Side-chain swaps in a minibinder against fission yeast Tum1

The site on Tum1, the probable 3-mercaptopyruvate sulfurtransferase of Schizosaccharomyces pombe, posed a problem of mixed chemistry. Its loops and helices set hydrophobic side chains among charges, amides and exposed backbone, so a binder had to cover the greasy parts without stranding the polar ones. All structures and outcomes described here came from computation, and none was measured in the laboratory.

Target sequence: MFSVGKKISFILPIKGVLQKLKDNAQKTVLLDATWYLPTDTKNGKKEYLESRLPGAQYFDIDEAKDHKNPLPHMLPPADEFASYVGKLGIDRNTNVIIYDRKGFFSSPRVFWTFKVFGHEHVFLFPNAFNAWKTEGLELETGEPRTPKPVVYEGAKLNKDLVASFDDIVKVIESPDAAGVHIVDARAHERFLGNVPESRPGLASGHIPTSINIPFTETTAAGITAPKPEEDLEKVFSSHGLTDKSVPIITSCGSGVTASVLFAALKECGFKDVRVYDESWSGYGKRANEDSSLLATGP

Starting 80-residue minibinder: DKYVRIRISGVDPELLRKFAERVQLIAELYGVKVEIYVDGDTIEITLRGLSEDTAEWLILELRFLAYELGIKVEVEFRKE

A model of the two together, with the target as the first chain:
Amino acid sequence: MFSVGKKISFILPIKGVLQKLKDNAQKTVLLDATWYLPTDTKNGKKEYLESRLPGAQYFDIDEAKDHKNPLPHMLPPADEFASYVGKLGIDRNTNVIIYDRKGFFSSPRVFWTFKVFGHEHVFLFPNAFNAWKTEGLELETGEPRTPKPVVYEGAKLNKDLVASFDDIVKVIESPDAAGVHIVDARAHERFLGNVPESRPGLASGHIPTSINIPFTETTAAGITAPKPEEDLEKVFSSHGLTDKSVPIITSCGSGVTASVLFAALKECGFKDVRVYDESWSGYGKRANEDSSLLATGP
Amino acid sequence: DKYVRIRISGVDPELLRKFAERVQLIAELYGVKVEIYVDGDTIEITLRGLSEDTAEWLILELRFLAYELGIKVEVEFRKE
């Protein structure tokens, strides 16, 4: 008899994407957020210029960042975020649908970035190219479309979605009183401290009290989409994450794969999830200088 | 028939085992077949049953894994 409020998913199947693209009441912009590891020979911007979903704009994670911070991929200032997305034709009321060519790798980072600056009409489209081709739809080639710039108003950093180094320190100094789970999205051998970090000056290991959920545990095999919600819940519960009201901070190397966990946790209804934007790139330097900040092993 | 081949030699046996186990897991995620051949301190891993696009993604993941584990690998992609 009763209807309980339905969960609204921000992860859209192709039917949902097409429905939003056809909606004349609200503007929709597709974002190609493709980003590759520094050791990769591929380049996301170059691939975007060759082909894209029709009308997609490119969101460059390496351009839309804090250029004054030496750490990789740090969030830009709010006014620079607003200017950047405004040049892509995005205002506060624009539906933003984000994809990346790997499927579910760098697009969650851009999703999180929009959420951090208060943009609520933001969605993820995993496995976008395969879904597009399966639906019989054509890609756009040739010169990308030039959007008309707009003013983006009201971008403001939401502290409830971002963790600082001080937030991490509070958790490790009083883990029971803090009541926060720190979740590390990195590969298991990096977490254990069994392999050296690629960047000089970073300790090998993990944040004390943290648990390791390599982000690939949350993705589907060969598709690079998130696992179905029921399988995601099994992943998280197997790591002791069952109470969806308990605060979670995700971390990784530089904040990209921590955002994959962010999106997966939010899809499962975890209410309080933050990303530690510095991640190991910042923390690992401090832990190299202060062994009380470093744990190794299981 | 297309394949990706990984060749590794002169690596600590425990690290080699960890690499091979992770390659197996990655291959399962991509739905590809794995063949492993060992000759002394050299291992050769061949991944088959993949498209050209899948091979590109797979090579990237394998290079990332090798980098994370601090090992050097030779990786090649071939069409037969």

Each mutant was made from the best binder so far, called the parent, and compared with it.

The first mutant had histidine in place of Tyr30 on helix 1, with phenylalanine in place of Trp57 and isoleucine in place of Leu69 on helix 2. The starting design could not be placed reliably on the target, so the old residues had no assignable partners. The mutant ranked just as poorly, and its position was equally uncertain.

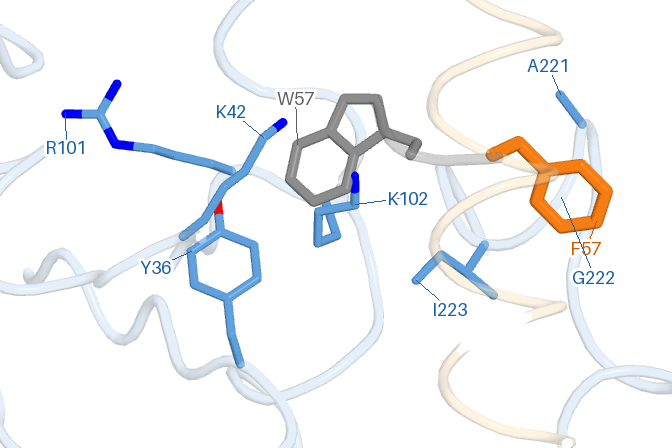
Phenylalanine in place of Trp57 near target Tyr36, Lys102 and Ile223, with the old side chain gray, the new one orange and target residues blue. The close-ups each come from a single predicted structure, whose polar contacts are dashed; the text goes by what most predictions agree on, which may be fewer bonds.

The second mutant changed helix 1 alone, with tryptophan in place of Arg22, arginine in place of Leu25 and lysine in place of Leu29. It ranked no better than the start and still lacked a defined binding mode.

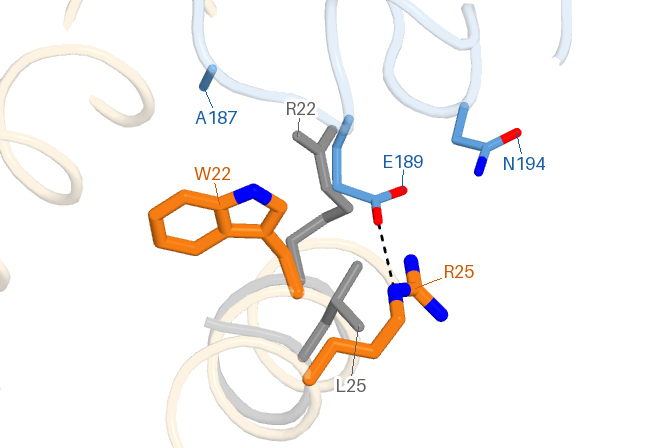
Tryptophan in place of Arg22 and arginine in place of Leu25 near target Ala187, Glu189 and Asn194, with the old binder overlaid on the new pose.

The third mutant carried glutamate in place of Arg22, again with arginine in place of Leu25 and lysine in place of Leu29. The ranking stayed as low as before, and no dependable interface emerged.

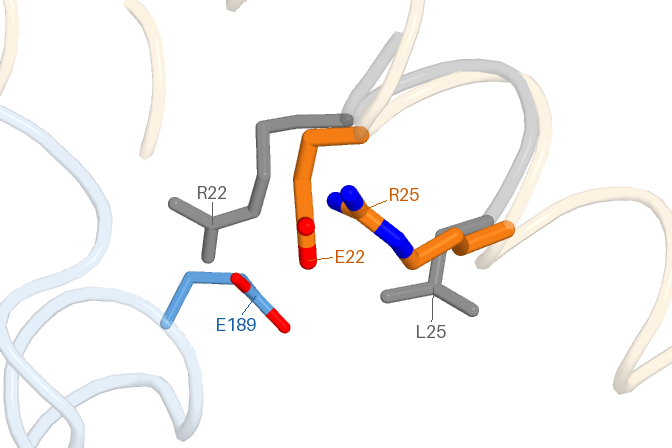
Glutamate in place of Arg22 and arginine in place of Leu25 near target Glu189, with the old binder overlaid on the new pose.

The fourth mutant combined alanine in place of Leu29, histidine in place of Tyr30 and methionine in place of Leu69. These swaps were predicted to make no difference. Placement remained unresolved, and the starting design stayed the parent.

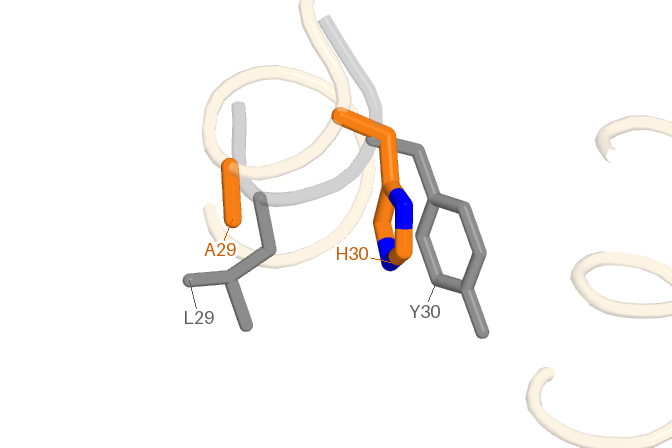
Alanine in place of Leu29 and histidine in place of Tyr30, with the old binder overlaid on the new pose and no target residue close enough to draw.

The fifth mutant repeated the third mutant's swaps and added tyrosine in place of Phe64, a helix 2 residue with no assignable partners yet. It ranked far better and became the parent, with all four swaps kept. Tyr64 lay against target Phe105, Phe215 and Thr216, while binder Glu22, Arg25 and Lys29 made no lasting target contact. Only the tyrosine separated this mutant from the third, so its hydroxyl made the difference in this background. A ring with a polar edge may have suited a pocket that was both aromatic and polar, although no hydrogen bond appeared.

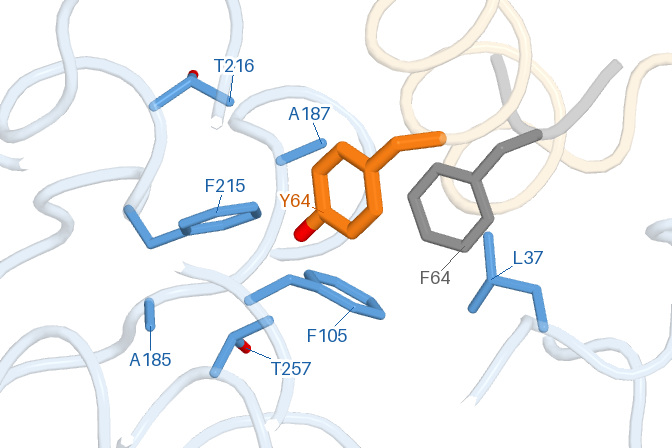
Tyrosine in place of Phe64 among target Leu37, Phe105, Phe215 and Thr216.

The sixth mutant had phenylalanine in place of Leu60, tryptophan in place of Tyr64 and isoleucine in place of Val75. Leu60, on helix 2, had touched target Lys102 and Ile223, Tyr64 had occupied its aromatic pocket, and Val75, on strand 4, had no steady partner. Predicted affinity was far lower, and the swaps were dropped. The binder lost its defined position, perhaps because two enlarged side chains a turn apart were hard to seat in this parent, but no single swap could be blamed.

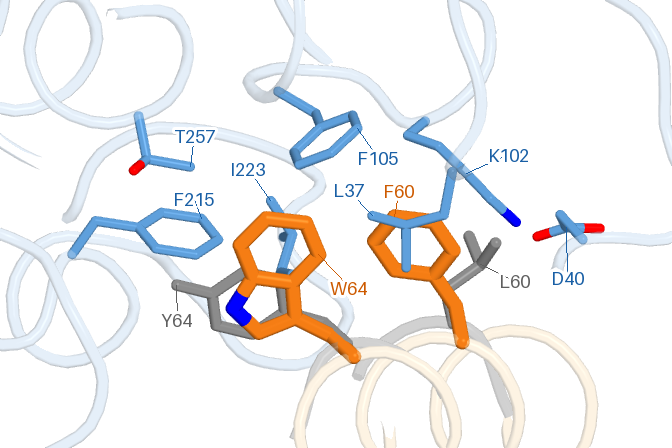
Tryptophan in place of Tyr64 and phenylalanine in place of Leu60 near target Lys102, Phe105, Phe215 and Ile223.

The seventh mutant put phenylalanine in place of Tyr64 in the pocket and methionine in place of Leu69, which had rested against target Glu189. It was expected to be a much weaker binder, and the parent stood. Again no reliable placement remained. That fitted the earlier evidence for the hydroxyl, though the methionine may have contributed.

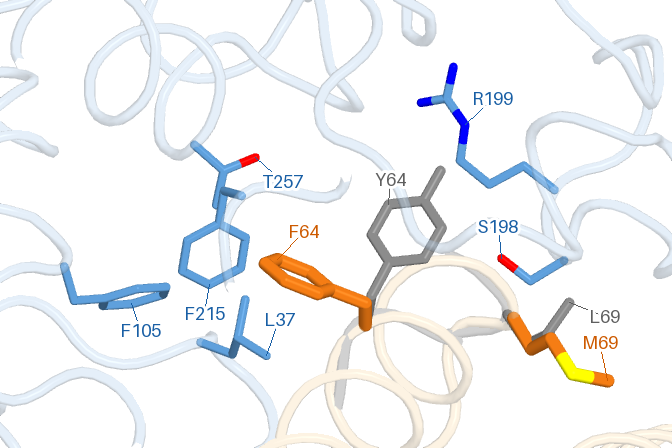
Phenylalanine in place of Tyr64 and methionine in place of Leu69 near target Phe105, Ser198 and Phe215, with the old binder overlaid on the new pose.

The eighth mutant carried tyrosine in place of Leu60, tyrosine in place of Glu61 and isoleucine in place of Val75. Leu60 had met target Lys102 and Ile223, Glu61 had only grazed target Thr216 and Gly222, and Val75 had made no regular contact. Predicted affinity was far higher, and all three swaps passed into the new parent. Tyr60 reached target Tyr36, Phe105 and Ile223, Tyr61 settled onto target Thr216 and Gly222, and Ile75 stayed out of contact. Binder Leu15 also gained contact with target Glu189, and binder Trp57 with target Gly222. The rings probably covered surface that the smaller residues had left open, though their separate shares were unknown.

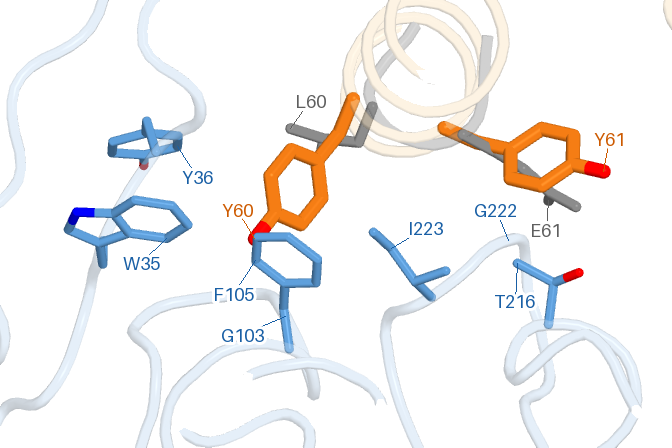
Tyrosines in place of Leu60 and Glu61 near target Tyr36, Phe105, Thr216, Gly222 and Ile223.

The ninth mutant had methionine in place of Val11, phenylalanine in place of Tyr60 and tryptophan in place of Tyr64. Val11 was a loop residue without a target partner, while both tyrosines had bordered target Phe105. The set was predicted to be harmless but no improvement, and was not kept. Phe60 held the same partners as tyrosine, and Trp64 extended to target Arg186 and Ala187. Gains elsewhere came with losses, including binder Tyr61's contact with target Gly222, and these may have cancelled out.

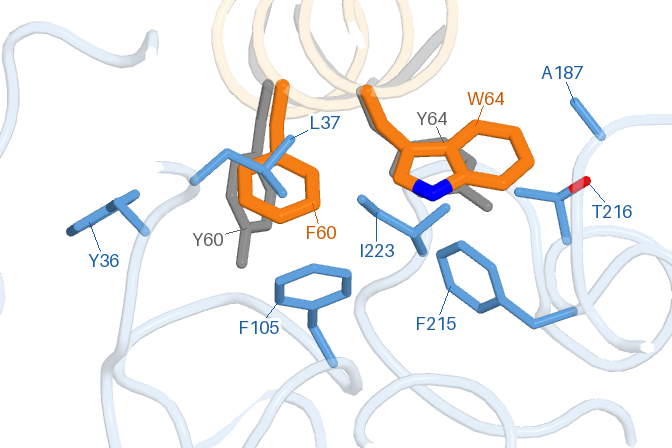
Tryptophan in place of Tyr64 and phenylalanine in place of Tyr60 near target Tyr36, Phe105, Ala187 and Phe215.

The tenth mutant joined those two aromatic swaps to isoleucine in place of Gln24 on helix 1 and isoleucine in place of Val32 in a loop, where neither old residue had engaged the target. It ranked about level with the parent, which was retained. The isoleucines found no partners, Phe60 added target Lys102, and Trp64 gained target Ala187 but left Phe105. Binder Tyr61 lost its contact with target Gly222, and binder Glu68 its packing against target Arg190. The Phe60 and Trp64 pair, so costly in the sixth mutant, had now been tolerated twice, which suggested that Tyr61 helped hold the helix in position.

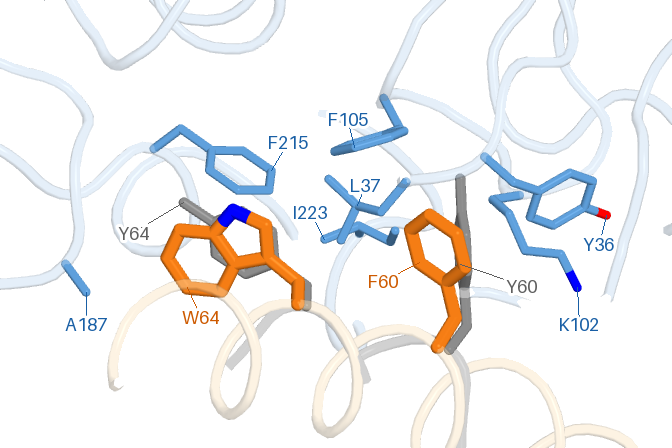
Tryptophan in place of Tyr64 and phenylalanine in place of Tyr60 near target Leu37, Lys102, Ala187 and Ile223.

The eleventh mutant had the same two isoleucine swaps and tryptophan in place of Tyr64, whose partners had been target Leu37, Phe105, Phe215 and Thr216. Predicted affinity hardly moved, and the parent stayed. Trp64 kept those partners and added target Ala187. The pocket apparently accepted a larger ring that also bore a polar group, without rewarding the extra bulk.

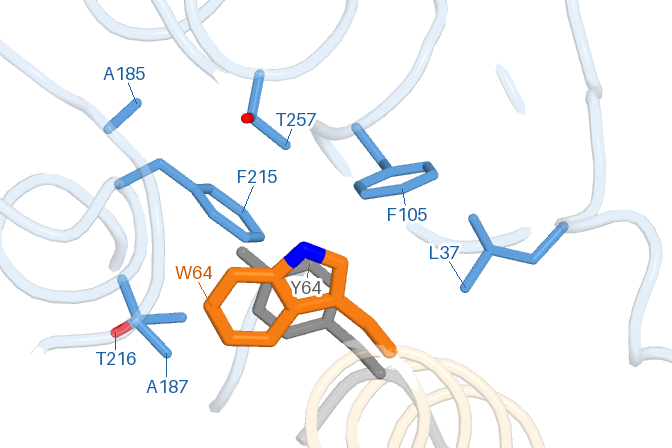
Tryptophan in place of Tyr64 among target Leu37, Phe105, Ala187, Phe215 and Thr216.

The twelfth mutant combined glutamate in place of Lys29, asparagine in place of Gly40, tyrosine in place of Asp53 and phenylalanine in place of Tyr60. Lys29 and the loop residue Gly40 had no steady partners, Asp53 on helix 2 had just brushed target Lys133, and Tyr60 had touched target Tyr36, Phe105 and Ile223. The combination was predicted to be helpful, and all four swaps were carried forward. Tyr53 hydrogen-bonded to target Asn127 and lay against Asn130, Phe60 added target Lys102, and binder Glu29 and Asn40 remained uninvolved. Binder Tyr61 and Tyr64 also reached target Ile223, and binder Tyr30 met target Ala221. Tyr53 was a plausible source of the gain, although this mutant did not isolate it.

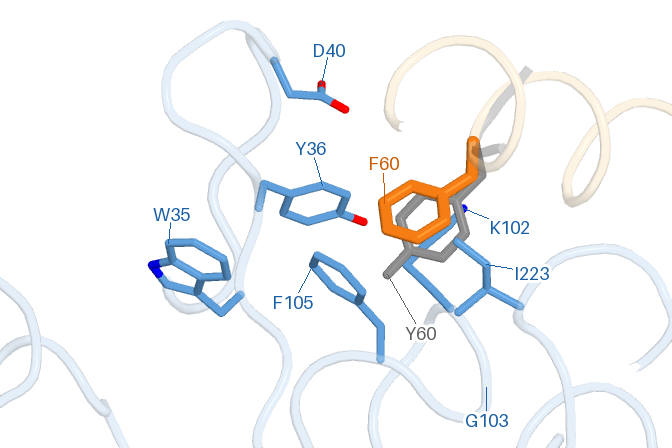
Phenylalanine in place of Tyr60 near target Tyr36, Lys102, Phe105 and Ile223.

The thirteenth mutant had only glutamine in place of Tyr53, the partner of target Asn127 and Asn130. It ranked far worse and was discarded. Gln53 touched and hydrogen-bonded to target Asn130 but lacked the bond to Asn127. Binder Trp57 traded target Gly222 for the two asparagines, and binder Tyr64 lost target Ile223. A hydrogen bond alone thus seemed insufficient at position 53, where tyrosine's reach and rigid ring probably mattered too.

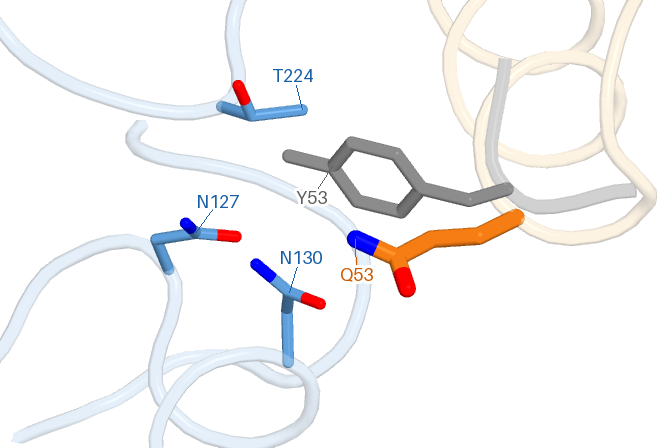
Glutamine in place of Tyr53 near target Asn127, Asn130 and Thr224.

The fourteenth mutant put threonine in place of Tyr53, beside the target asparagines, and phenylalanine in place of Trp57, which had covered target Ala221, Gly222 and Thr224. The pair was predicted to be harmful and was not kept. Thr53 scarcely reached target Asn130, while Phe57 shifted to target Lys102 and Asn130. New hydrogen bonds, from binder Glu29 to the backbone of target Ala221 and from binder Tyr30 to target Thr224, did not compensate. The smaller side chains probably could not span the same surface, though their effects were not separated.

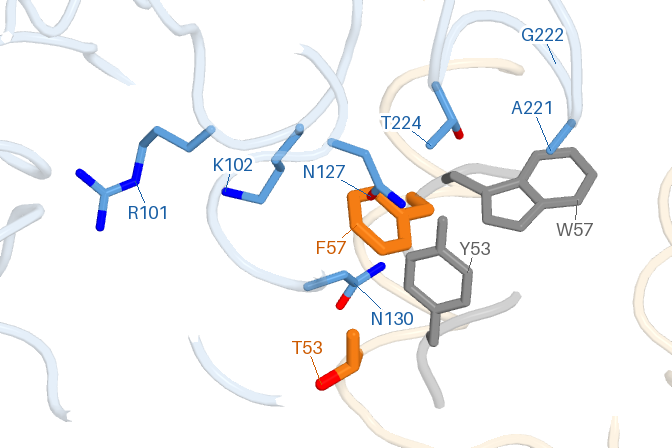
Phenylalanine in place of Trp57 and threonine in place of Tyr53 near target Lys102, Asn130, Ala221 and Thr224.

The best design overall was the twelfth mutant, which ranked far better than the start and had a confidently predicted interface.

Its sequence: DKYVRIRISGVDPELLRKFAEEVQRIAEEYGVKVEIYVDNDTIEITLRGLSEYTAEWLIFYLRYLAYELGIKVEIEFRKE

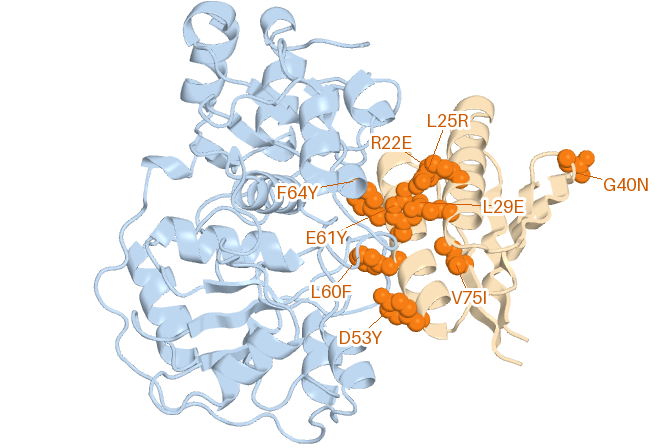
The whole final complex, with the target pale blue, the binder pale orange and side chains that differ from the start shown as orange spheres.

The predictions favored an aromatic face on binder helix 2. Position 64 needed a ring with a polar group beside target Phe105, Phe215 and Thr216: tyrosine served, and tryptophan matched it only in designs containing Tyr61. Position 60 took phenylalanine or tyrosine against target Tyr36, Phe105 and Ile223. Tyr61 and Trp57 laid broad rings over the target loop around Gly222, and Tyr53 supplied both a ring and a hydrogen bond at the target asparagines.

Around that core, binder Lys18 and Glu68 formed salt bridges with target Glu189 and Arg190, respectively, and binder Tyr30 bonded to the backbone of target Ala221. Binder Leu15 touched target Val195, binder Tyr67 target Leu37 and Thr39, and binder Leu69 target Glu189. None of these supporting positions was tested alone. The predictions argued against phenylalanine at 64, glutamine at 53, and shrinking 53 and 57 together, and they showed no clear benefit from extra bulk at 64 or from swaps outside the interface.